# A nanobody against a cyanobacterial single-stranded DNA-binding protein

A tyrosine on one of the target's strands is the landmark of this site, and the starting nanobody gathers aromatic and aliphatic side chains around its ring. The target is a single-stranded DNA-binding protein from Cyanophyceae, which also presents a nearby helix and an acidic C-terminal tail.

Target sequence: MNNVMIIGHLGGDPEVKYFESGACTSRMLVYLNERYMKNGERQESTHRIPVEVWGKSAEYVANYLRQGSHVAVMGSLTEARWTDQATGENRSRLMVKALRVDNLTPKAGDQANDDNDGYEDEEF

Starting nanobody: QVQLQESGGGLVQAGGSLRLSCAVSGITFRNANIYWYRQAPGKQRELVAIILINGRTYYADSAKGRFTISRDNTKNTVYLQMDNLKPEDTAVYYCNARYRGRQYWGQGTQVTVSS

Structure prediction before any mutation:
């Protein structure tokens, strides 16, 4: 079982790539804030979680999410690997491959229902 | 009933320009992503350009630098400006709208580029 569930805010606009077939991916950086007490004082730490999503959800993300969007992400933990072309070093990065991205941002003016209805057909 | 109507195709000499239009009715146009595809005889349909509801655009490598997609939400119309046309751009060009999880297609407009 490999399940990740996070709630946070986007640190920037999603990065979208389209392929020749019309398939797309979106990448996001999700910021998680944790608050805790240290020596009687409130402290805060921030975690930046890279998230990638494919298909219809990627297009939803591209259309409707932006820097500061409040999101819930459900997916699995994965390791992206590549070779650094400049140095020849093998590199890796943990990331979340999202199965579902929910927009939790409060909506100004009420047109948001159209935005969510058509993109949620993906199965686990 | 959703309708997409392409126009602006035709015959043009290599190096010339055409502007395709896609008029869309029957949906809330400002909430639709619009795609241009093309299909040459005997070949697979391929993506040319996209314009999203937020105005972001994407171009296939074959179109970058020569083609410009734009939209006018007051006229419910998407445009594809095609400059420096080449014979390999000859194809039927299709407008596609993606709206609320459904896709809608126009009938296509023929673009023919002679050498």
């Amino acid at each position: 079982m490999n399940n990740v569930m996070i709630i946070g805010h986007l640190g920037g606009d999603p990065e979208v790539k389209y392929f020749e077939s019309g398939a797309c991916t979106s990448r996001m950086l999700v910021y998680l804030n944790e608050r805790y007490m240290k020596n009687g004082e409130r402290q805060e730490s921030t975690h930046r979680i890279p998230v990638e999503v494919w298909g219809k959800s990627a297009e939803y993300v591209a259309n409707y999410l932006r820097q500061g969007s409040h999101v819930a992400v459900m997916g699995s933990l994965t390791e992206a690997r590549w070779t650094d072309q400049a140095t020849g070093e093998n590199r890796s990065r943990l990331m979340v491959k999202a199965l579902r991205v929910d927009n939790l941002t409060p909506k100004a003016g009420d047109q948001a229902n159209d935005d969510n209805d058509g993109y949620e057909d993906e199965e686990f | 009933q959703v309708q997409l109507q392409e126009s602006g195709g035709g015959l043009v000499q290599a190096g010339g320009s055409l502007r395709l239009s896609c008029a869309v009715s029957g949906i809330t146009f400002r909430n639709a992503n619009i795609y241009w595809y093309r299909q040459a005889p005997g070949k697979q349909r391929e993506l040319v350009a996209i314009i999203l509801i937020n105005g972001r655009t994407y171009y296939a490598d074959s179109a970058k630098g020569r083609f410009t997609i734009s939209r006018d939400n007051t006229k419910n119309t998407v445009y594809l400006q095609m400059d420096n046309l080449k014979p390999e751009d000859t194809a039927v060009y299709y407008c596609n709208a993606r709206y609320r999880g459904r896709q809608y297609w126009g009938q296509g407009t023929q673009v023919t580029v002679s050498s």

Numbering is sequential along each chain and follows no antibody scheme. Binder Tyr35, Ile50 and Tyr58 lie against that tyrosine, target Tyr18, while binder Leu47 pairs backbones with target Glu20. CDR1 and CDR2 meet the helix around target Asn63, and CDR3 reaches the tail. All structures and shifts in binding here are computed, and none has been checked by experiment. Each design is made from the best so far, the incumbent.

## N31D/I53L

Asn31 in CDR1 grazes target Asp114 and Asp115, and Ile53 in CDR2 rests on target Asn63 and Tyr64. By the model's reckoning, N31D/I53L is a stronger binder than the start, and it becomes the incumbent. Leu53 keeps the same partners, while Asp31 brushes target Asn113. Leucine may fit the helix better, but neither substitution is tested alone.

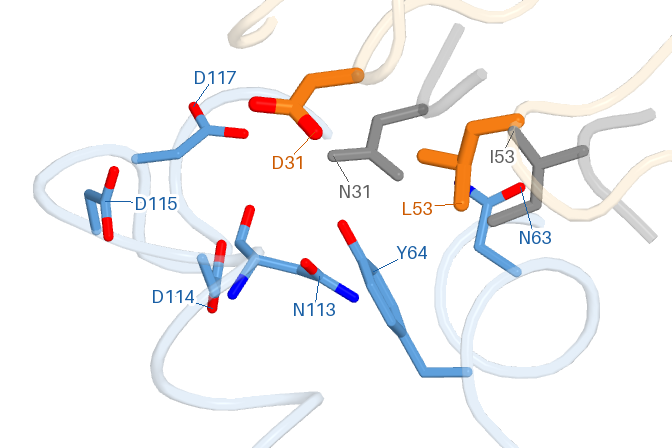
I53L and N31D, old side chains gray and new ones orange, with target residues including Asn63, Tyr64 and Asn113 in blue. Only one of the repeated predictions is pictured each time, with dashes for its possible hydrogen bonds; the text counts only contacts that most of the models share.

## N54H/R100H

Asn54 in CDR2 hydrogen-bonds to the backbone of target Ala62 and Asn63, while Arg100 in CDR3 just reaches target Asp117. As for N54H/R100H, it is predicted to bind more loosely than the incumbent. No reliable pose emerges, though a histidine ring may struggle to reproduce the amide's bonds.

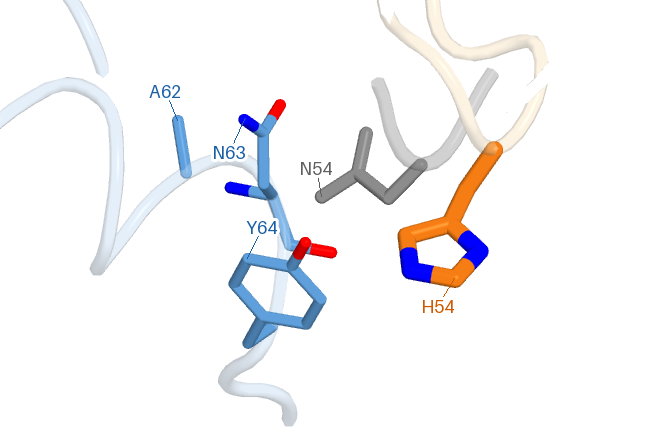
N54H beside target Ala62, Asn63 and Tyr64.

## L52W/N54F

Leu52 in CDR2 sits against target Ala62, whose backbone binder Asn54 engages. Should L52W/N54F be made, recognition of the target is expected to deteriorate sharply. The binder cannot be placed with confidence. Two large rings probably crowd the helix, and phenylalanine has no side-chain hydrogen bonds to offer.

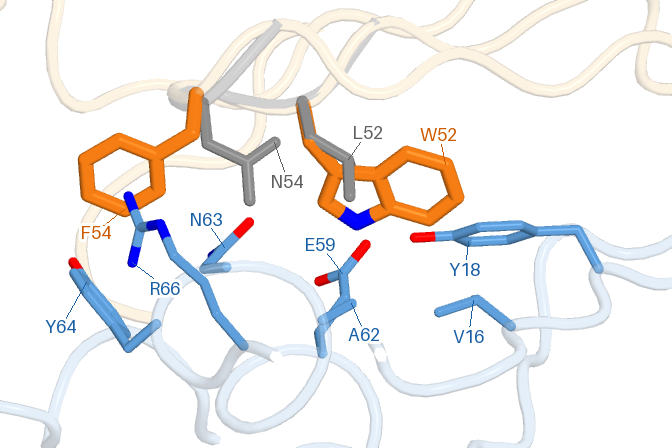
L52W/N54F laid onto the incumbent's pose, near target Tyr18, Ala62 and Asn63.

## R56N/Y99F

Arg56 in CDR2 bonds to the backbone of target Pro14, whereas Tyr99 in CDR3 has no lasting target contact. With R56N/Y99F, predicted binding comes out stronger, and both substitutions carry forward. Neither new residue touches the target consistently, so the contacts do not explain the gain.

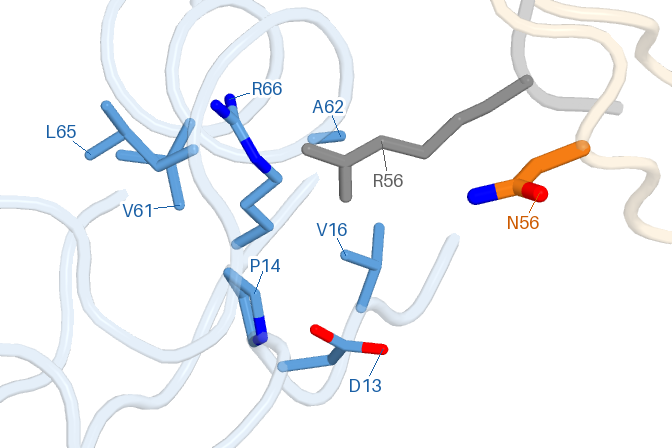
R56N with target Asp13, Pro14 and Val16.

## Y35V

Tyr35 in CDR1 leans on target Tyr18 and hydrogen-bonds to target Glu59. It is changed to valine, and the computed outcome is a large improvement, giving a new incumbent.

Val35 itself makes no steady contact, but other positions gain. Binder Asn33 now bonds to target Glu59, binder Leu47 meets target Gly22, and binder Leu52 reaches target Tyr18. The likely reading is that the bulky ring, for all its own contacts, keeps the surrounding surface from settling onto the target.

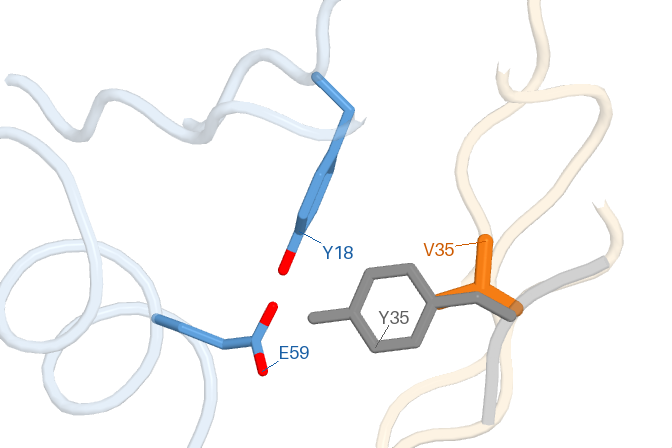
Y35V with target Tyr18 and Glu59.

## Y58L/R98K

In the incumbent, Tyr58 of CDR2 covers target Val16 and Tyr18. Arg98 of CDR3 forms a salt bridge with target Glu59, bonds to the backbone of target Gly22 and lies against target Phe124. The model rates Y58L/R98K a far weaker binder, with no trustworthy pose. Lysine keeps the charge without arginine's spread of hydrogen-bond donors, and leucine lacks a flat ring; either could be responsible.

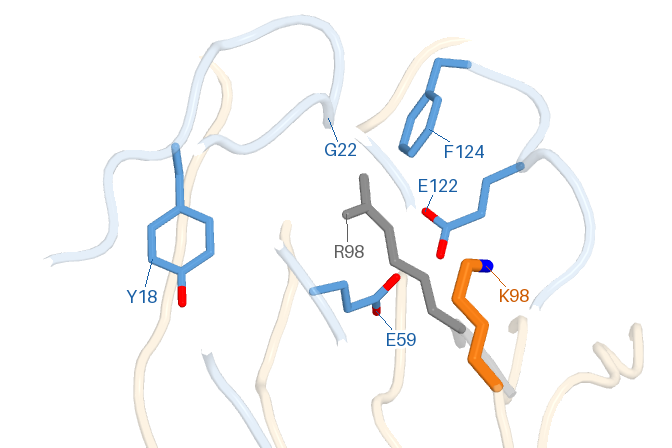
R98K among target Gly22, Glu59 and Phe124.

## G101D

Gly101 in CDR3 hydrogen-bonds through its backbone to target Lys56. Given aspartate here, the nanobody is predicted to bind far more loosely. Its placement is uncertain. Although the lysine might welcome an acid, the loop may need glycine's flexibility, and the acidic tail could repel the added charge.

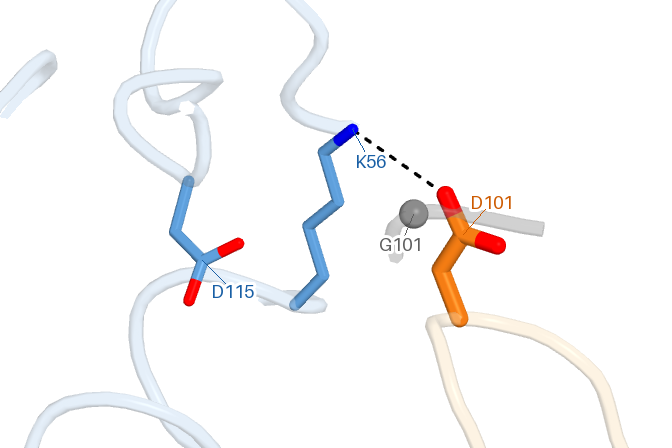
G101D with target Lys56 and Asp115.

## R98S

Binder Arg98 links target Gly22, Glu59 and Phe124. Should it become serine, modelled recognition deteriorates greatly. Ser98 manages only a hydrogen bond to target Glu59, and the pose shifts. Binder Asn33 trades target Glu59 for Tyr18, binder Val35 meets that same ring, and binder Tyr37 leaves target Gly22 for the backbone of Phe19. These new contacts do not compensate, which suggests that arginine's reach and charge hold the interface in register.

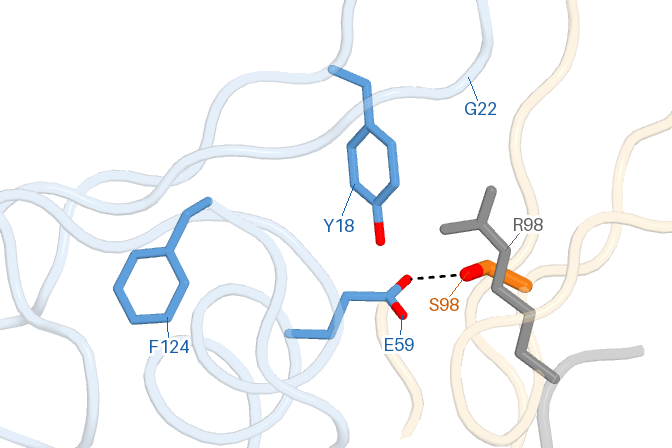
R98S with target Tyr18, Gly22, Glu59 and Phe124.

## R98A/Q103E

Gln103 in CDR3 shares target Phe124 with the bridging binder Arg98. With R98A/Q103E, computed binding comes out much weaker than the incumbent's. No dependable pose results. Alanine cannot form the salt bridge, and glutamate brings negative charge toward an acidic tail, so both may contribute.

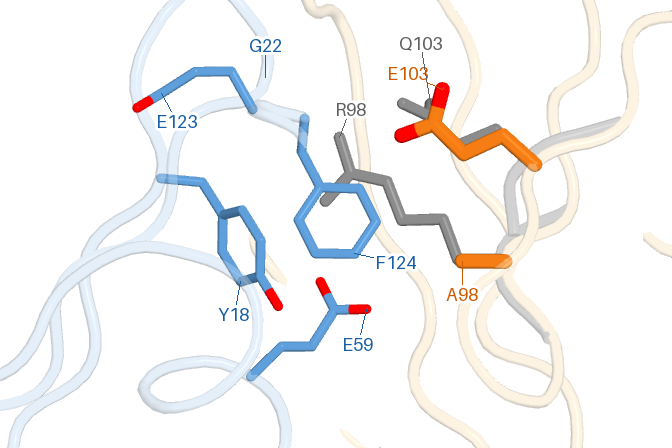
R98A/Q103E laid onto the incumbent's pose, near target Glu59, Glu123 and Phe124.

## G101P

Binder Gly101, whose backbone bonds to target Lys56, is changed to proline. The predicted outcome is a decline in binding, milder than with aspartate. Pro101 instead makes a backbone-to-backbone bond with target Glu120. Binder Arg98 and Gln103 leave target Phe124 and, along with binder Arg100, gather on target Tyr119. The tail finds another arrangement, but glycine apparently permits a better one.

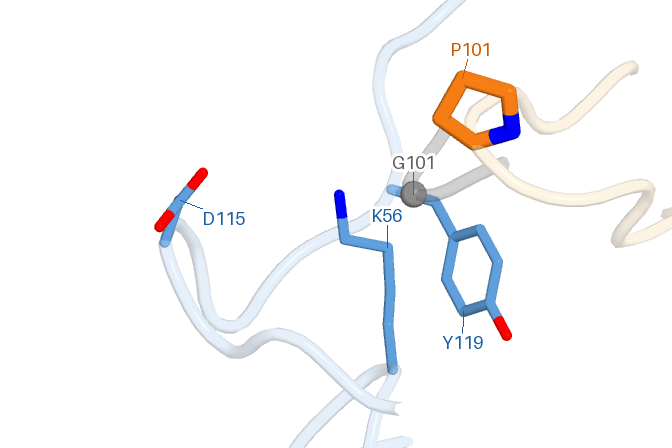
G101P with target Lys56, Asp115 and Tyr119.

## L53G/Y58F

Binder Leu53 rests on target Asn63 and Tyr64, and binder Tyr58 on target Val16 and Tyr18. By the model's reckoning, L53G/Y58F is a much weaker binder. Its pose is unresolved. Glycine removes the side chain that covers the helix, a plausible cause, although the lost tyrosine hydroxyl may matter too.

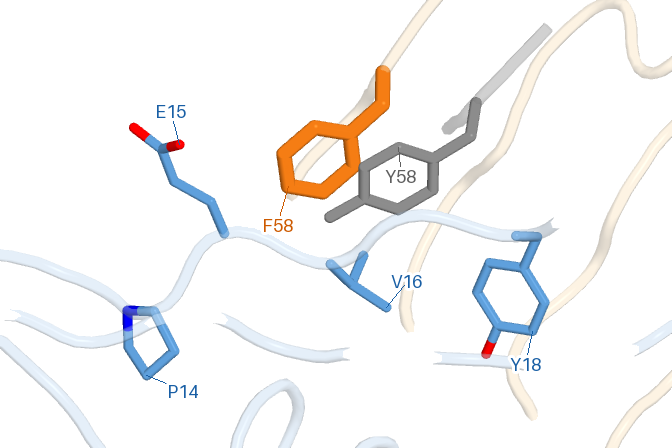
Y58F beside target Pro14, Val16 and Tyr18.

## N54Y/R98E

Binder Asn54 holds the backbone of the target helix, and binder Arg98 pairs with target Glu59. For N54Y/R98E, the prediction is far looser binding. There is no convincing pose, but the reversed charge would presumably repel that glutamate while tyrosine gives up the amide's bonds.

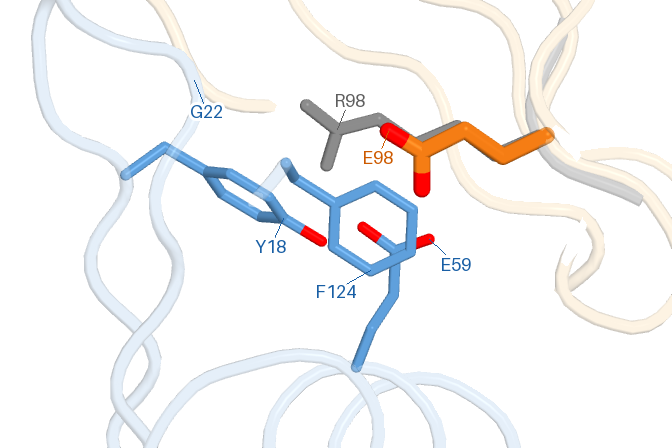
R98E laid onto the incumbent's pose, near target Gly22, Glu59 and Phe124.

## L52R

Binder Leu52 lies between target Tyr18 and Ala62. Should L52R be made, recognition is expected to suffer badly. Arg52 keeps both partners and adds hydrogen bonds to target Asn63 and the backbone of Ala62. However, the pose shifts: binder Tyr58 gains a bond to the backbone of target Tyr18, but binder Leu47 loses that residue and binder Asn54 loses its bonds to the helix. The longer side chain seems to win its contacts by displacing its neighbours.

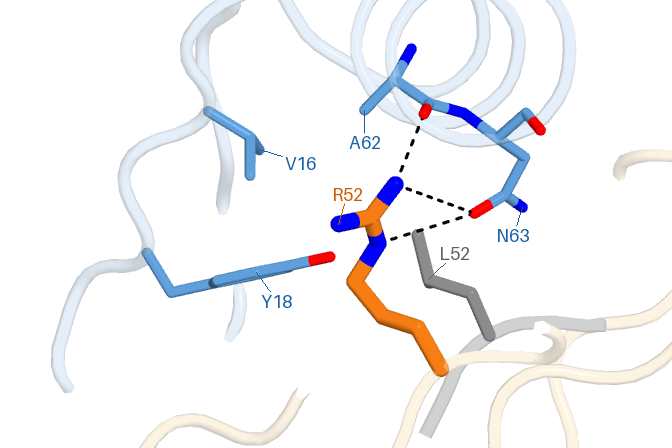
L52R with target Val16, Tyr18, Ala62 and Asn63.

## N33M/L52H

Asn33 in CDR1 hydrogen-bonds to target Glu59 and Asn63, while binder Leu52 spans target Tyr18 and Ala62. With N33M/L52H, modelled binding comes out far weaker, and no placement is secure. Polarity is probably mismatched, with methionine facing polar partners and histidine in a nonpolar niche.

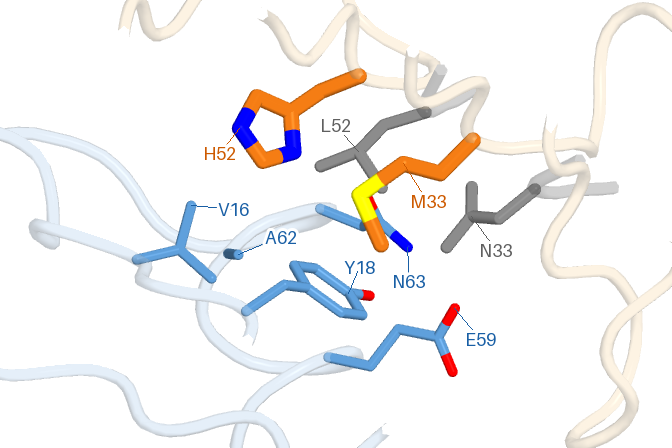
N33M/L52H with target Tyr18, Glu59, Ala62 and Asn63.

## N33G

Binder Asn33, the partner of target Glu59 and Asn63, is changed on its own to glycine. The computed outcome is a steep decline. The pose is indeterminate, but the loss belongs to this position, most likely through the missing hydrogen bonds and perhaps a looser loop.

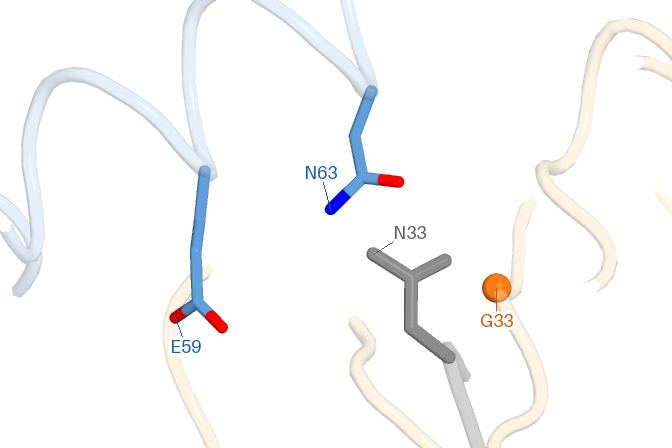
N33G with target Glu59 and Asn63.

## R98M/R100L

Binder Arg98 bridges target Gly22, Glu59 and Phe124, while binder Arg100 skims target Asp117. The model judges R98M/R100L a far weaker binder and offers no firm pose. Methionine keeps much of arginine's length without its polar tip, and the substitutions together strip positive charge that probably suits this acidic surface.

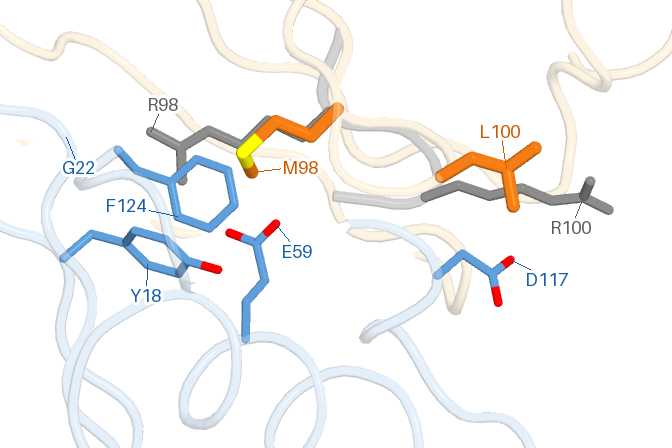
R98M/R100L laid onto the incumbent's pose, near target Glu59, Asp117 and Phe124.

## Y58W

Binder Tyr58 lies across target Val16 and Tyr18. With tryptophan in its place, the nanobody is predicted to bind much more loosely. The complex is too uncertain to read, but the larger indole may not fit against the strand. Aromatic character alone appears insufficient.

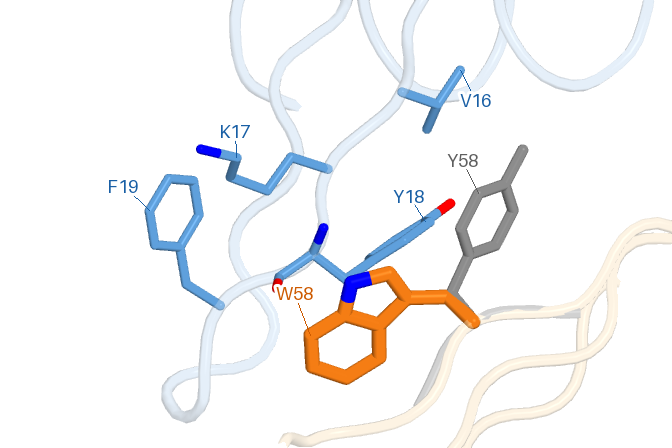
Y58W laid onto the incumbent's pose, along target Val16 to Phe19.

## N33T/R98S

Binder Asn33 and Arg98 converge on target Glu59. Should N33T/R98S be made, predicted recognition deteriorates severely. No credible pose remains. R98S is already costly alone, so threonine's share cannot be judged.

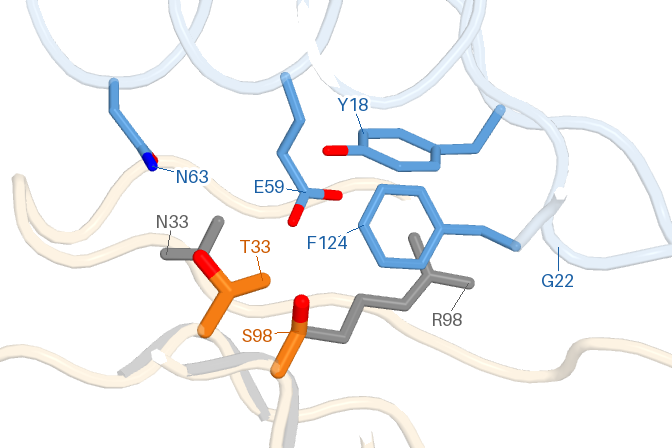
N33T/R98S laid onto the incumbent's pose, near target Gly22, Glu59 and Asn63.

## N31D/Y35V/I53L/R56N/Y99F

The best design overall is the incumbent established by Y35V, which also carries N31D/I53L and R56N/Y99F. It is predicted to bind far better than the start, with a confidently modelled interface.

Final sequence: QVQLQESGGGLVQAGGSLRLSCAVSGITFRDANIVWYRQAPGKQRELVAIILLNGNTYYADSAKGRFTISRDNTKNTVYLQMDNLKPEDTAVYYCNARFRGRQYWGQGTQVTVSS

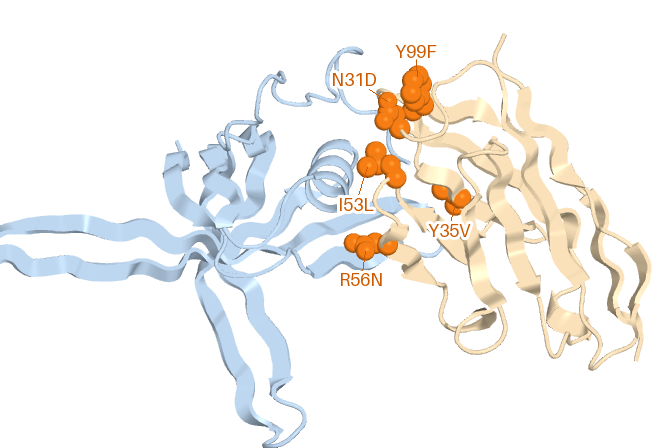
The whole final complex, target pale blue and binder pale orange, with side chains that differ from the start as orange spheres.

## What this target wants

The predictions favor a close-fitting, largely nonpolar collar around target Tyr18, built from binder Leu47, Ile50, Leu52 and Tyr58. At binder position 35 they prefer valine to tyrosine, apparently because it lets that collar close. Along the target helix they favor asparagines at binder positions 33 and 54 for hydrogen bonding, with leucine at 53 for packing. In CDR3 they favor Arg98, which ties together target Gly22, Glu59 and Phe124, and a flexible Gly101.

Single substitutions support the preferences at binder positions 33, 35, 52, 58, 98 and 101, while those at 53 and 54 rest on paired changes. The predictions argue against replacing the binder's Arg98 or Gly101, removing its Asn33 amide, or adding bulk at 52, 54 or 58. On this surface, an extra contact seems worth little if it pushes the rest of the binder out of place.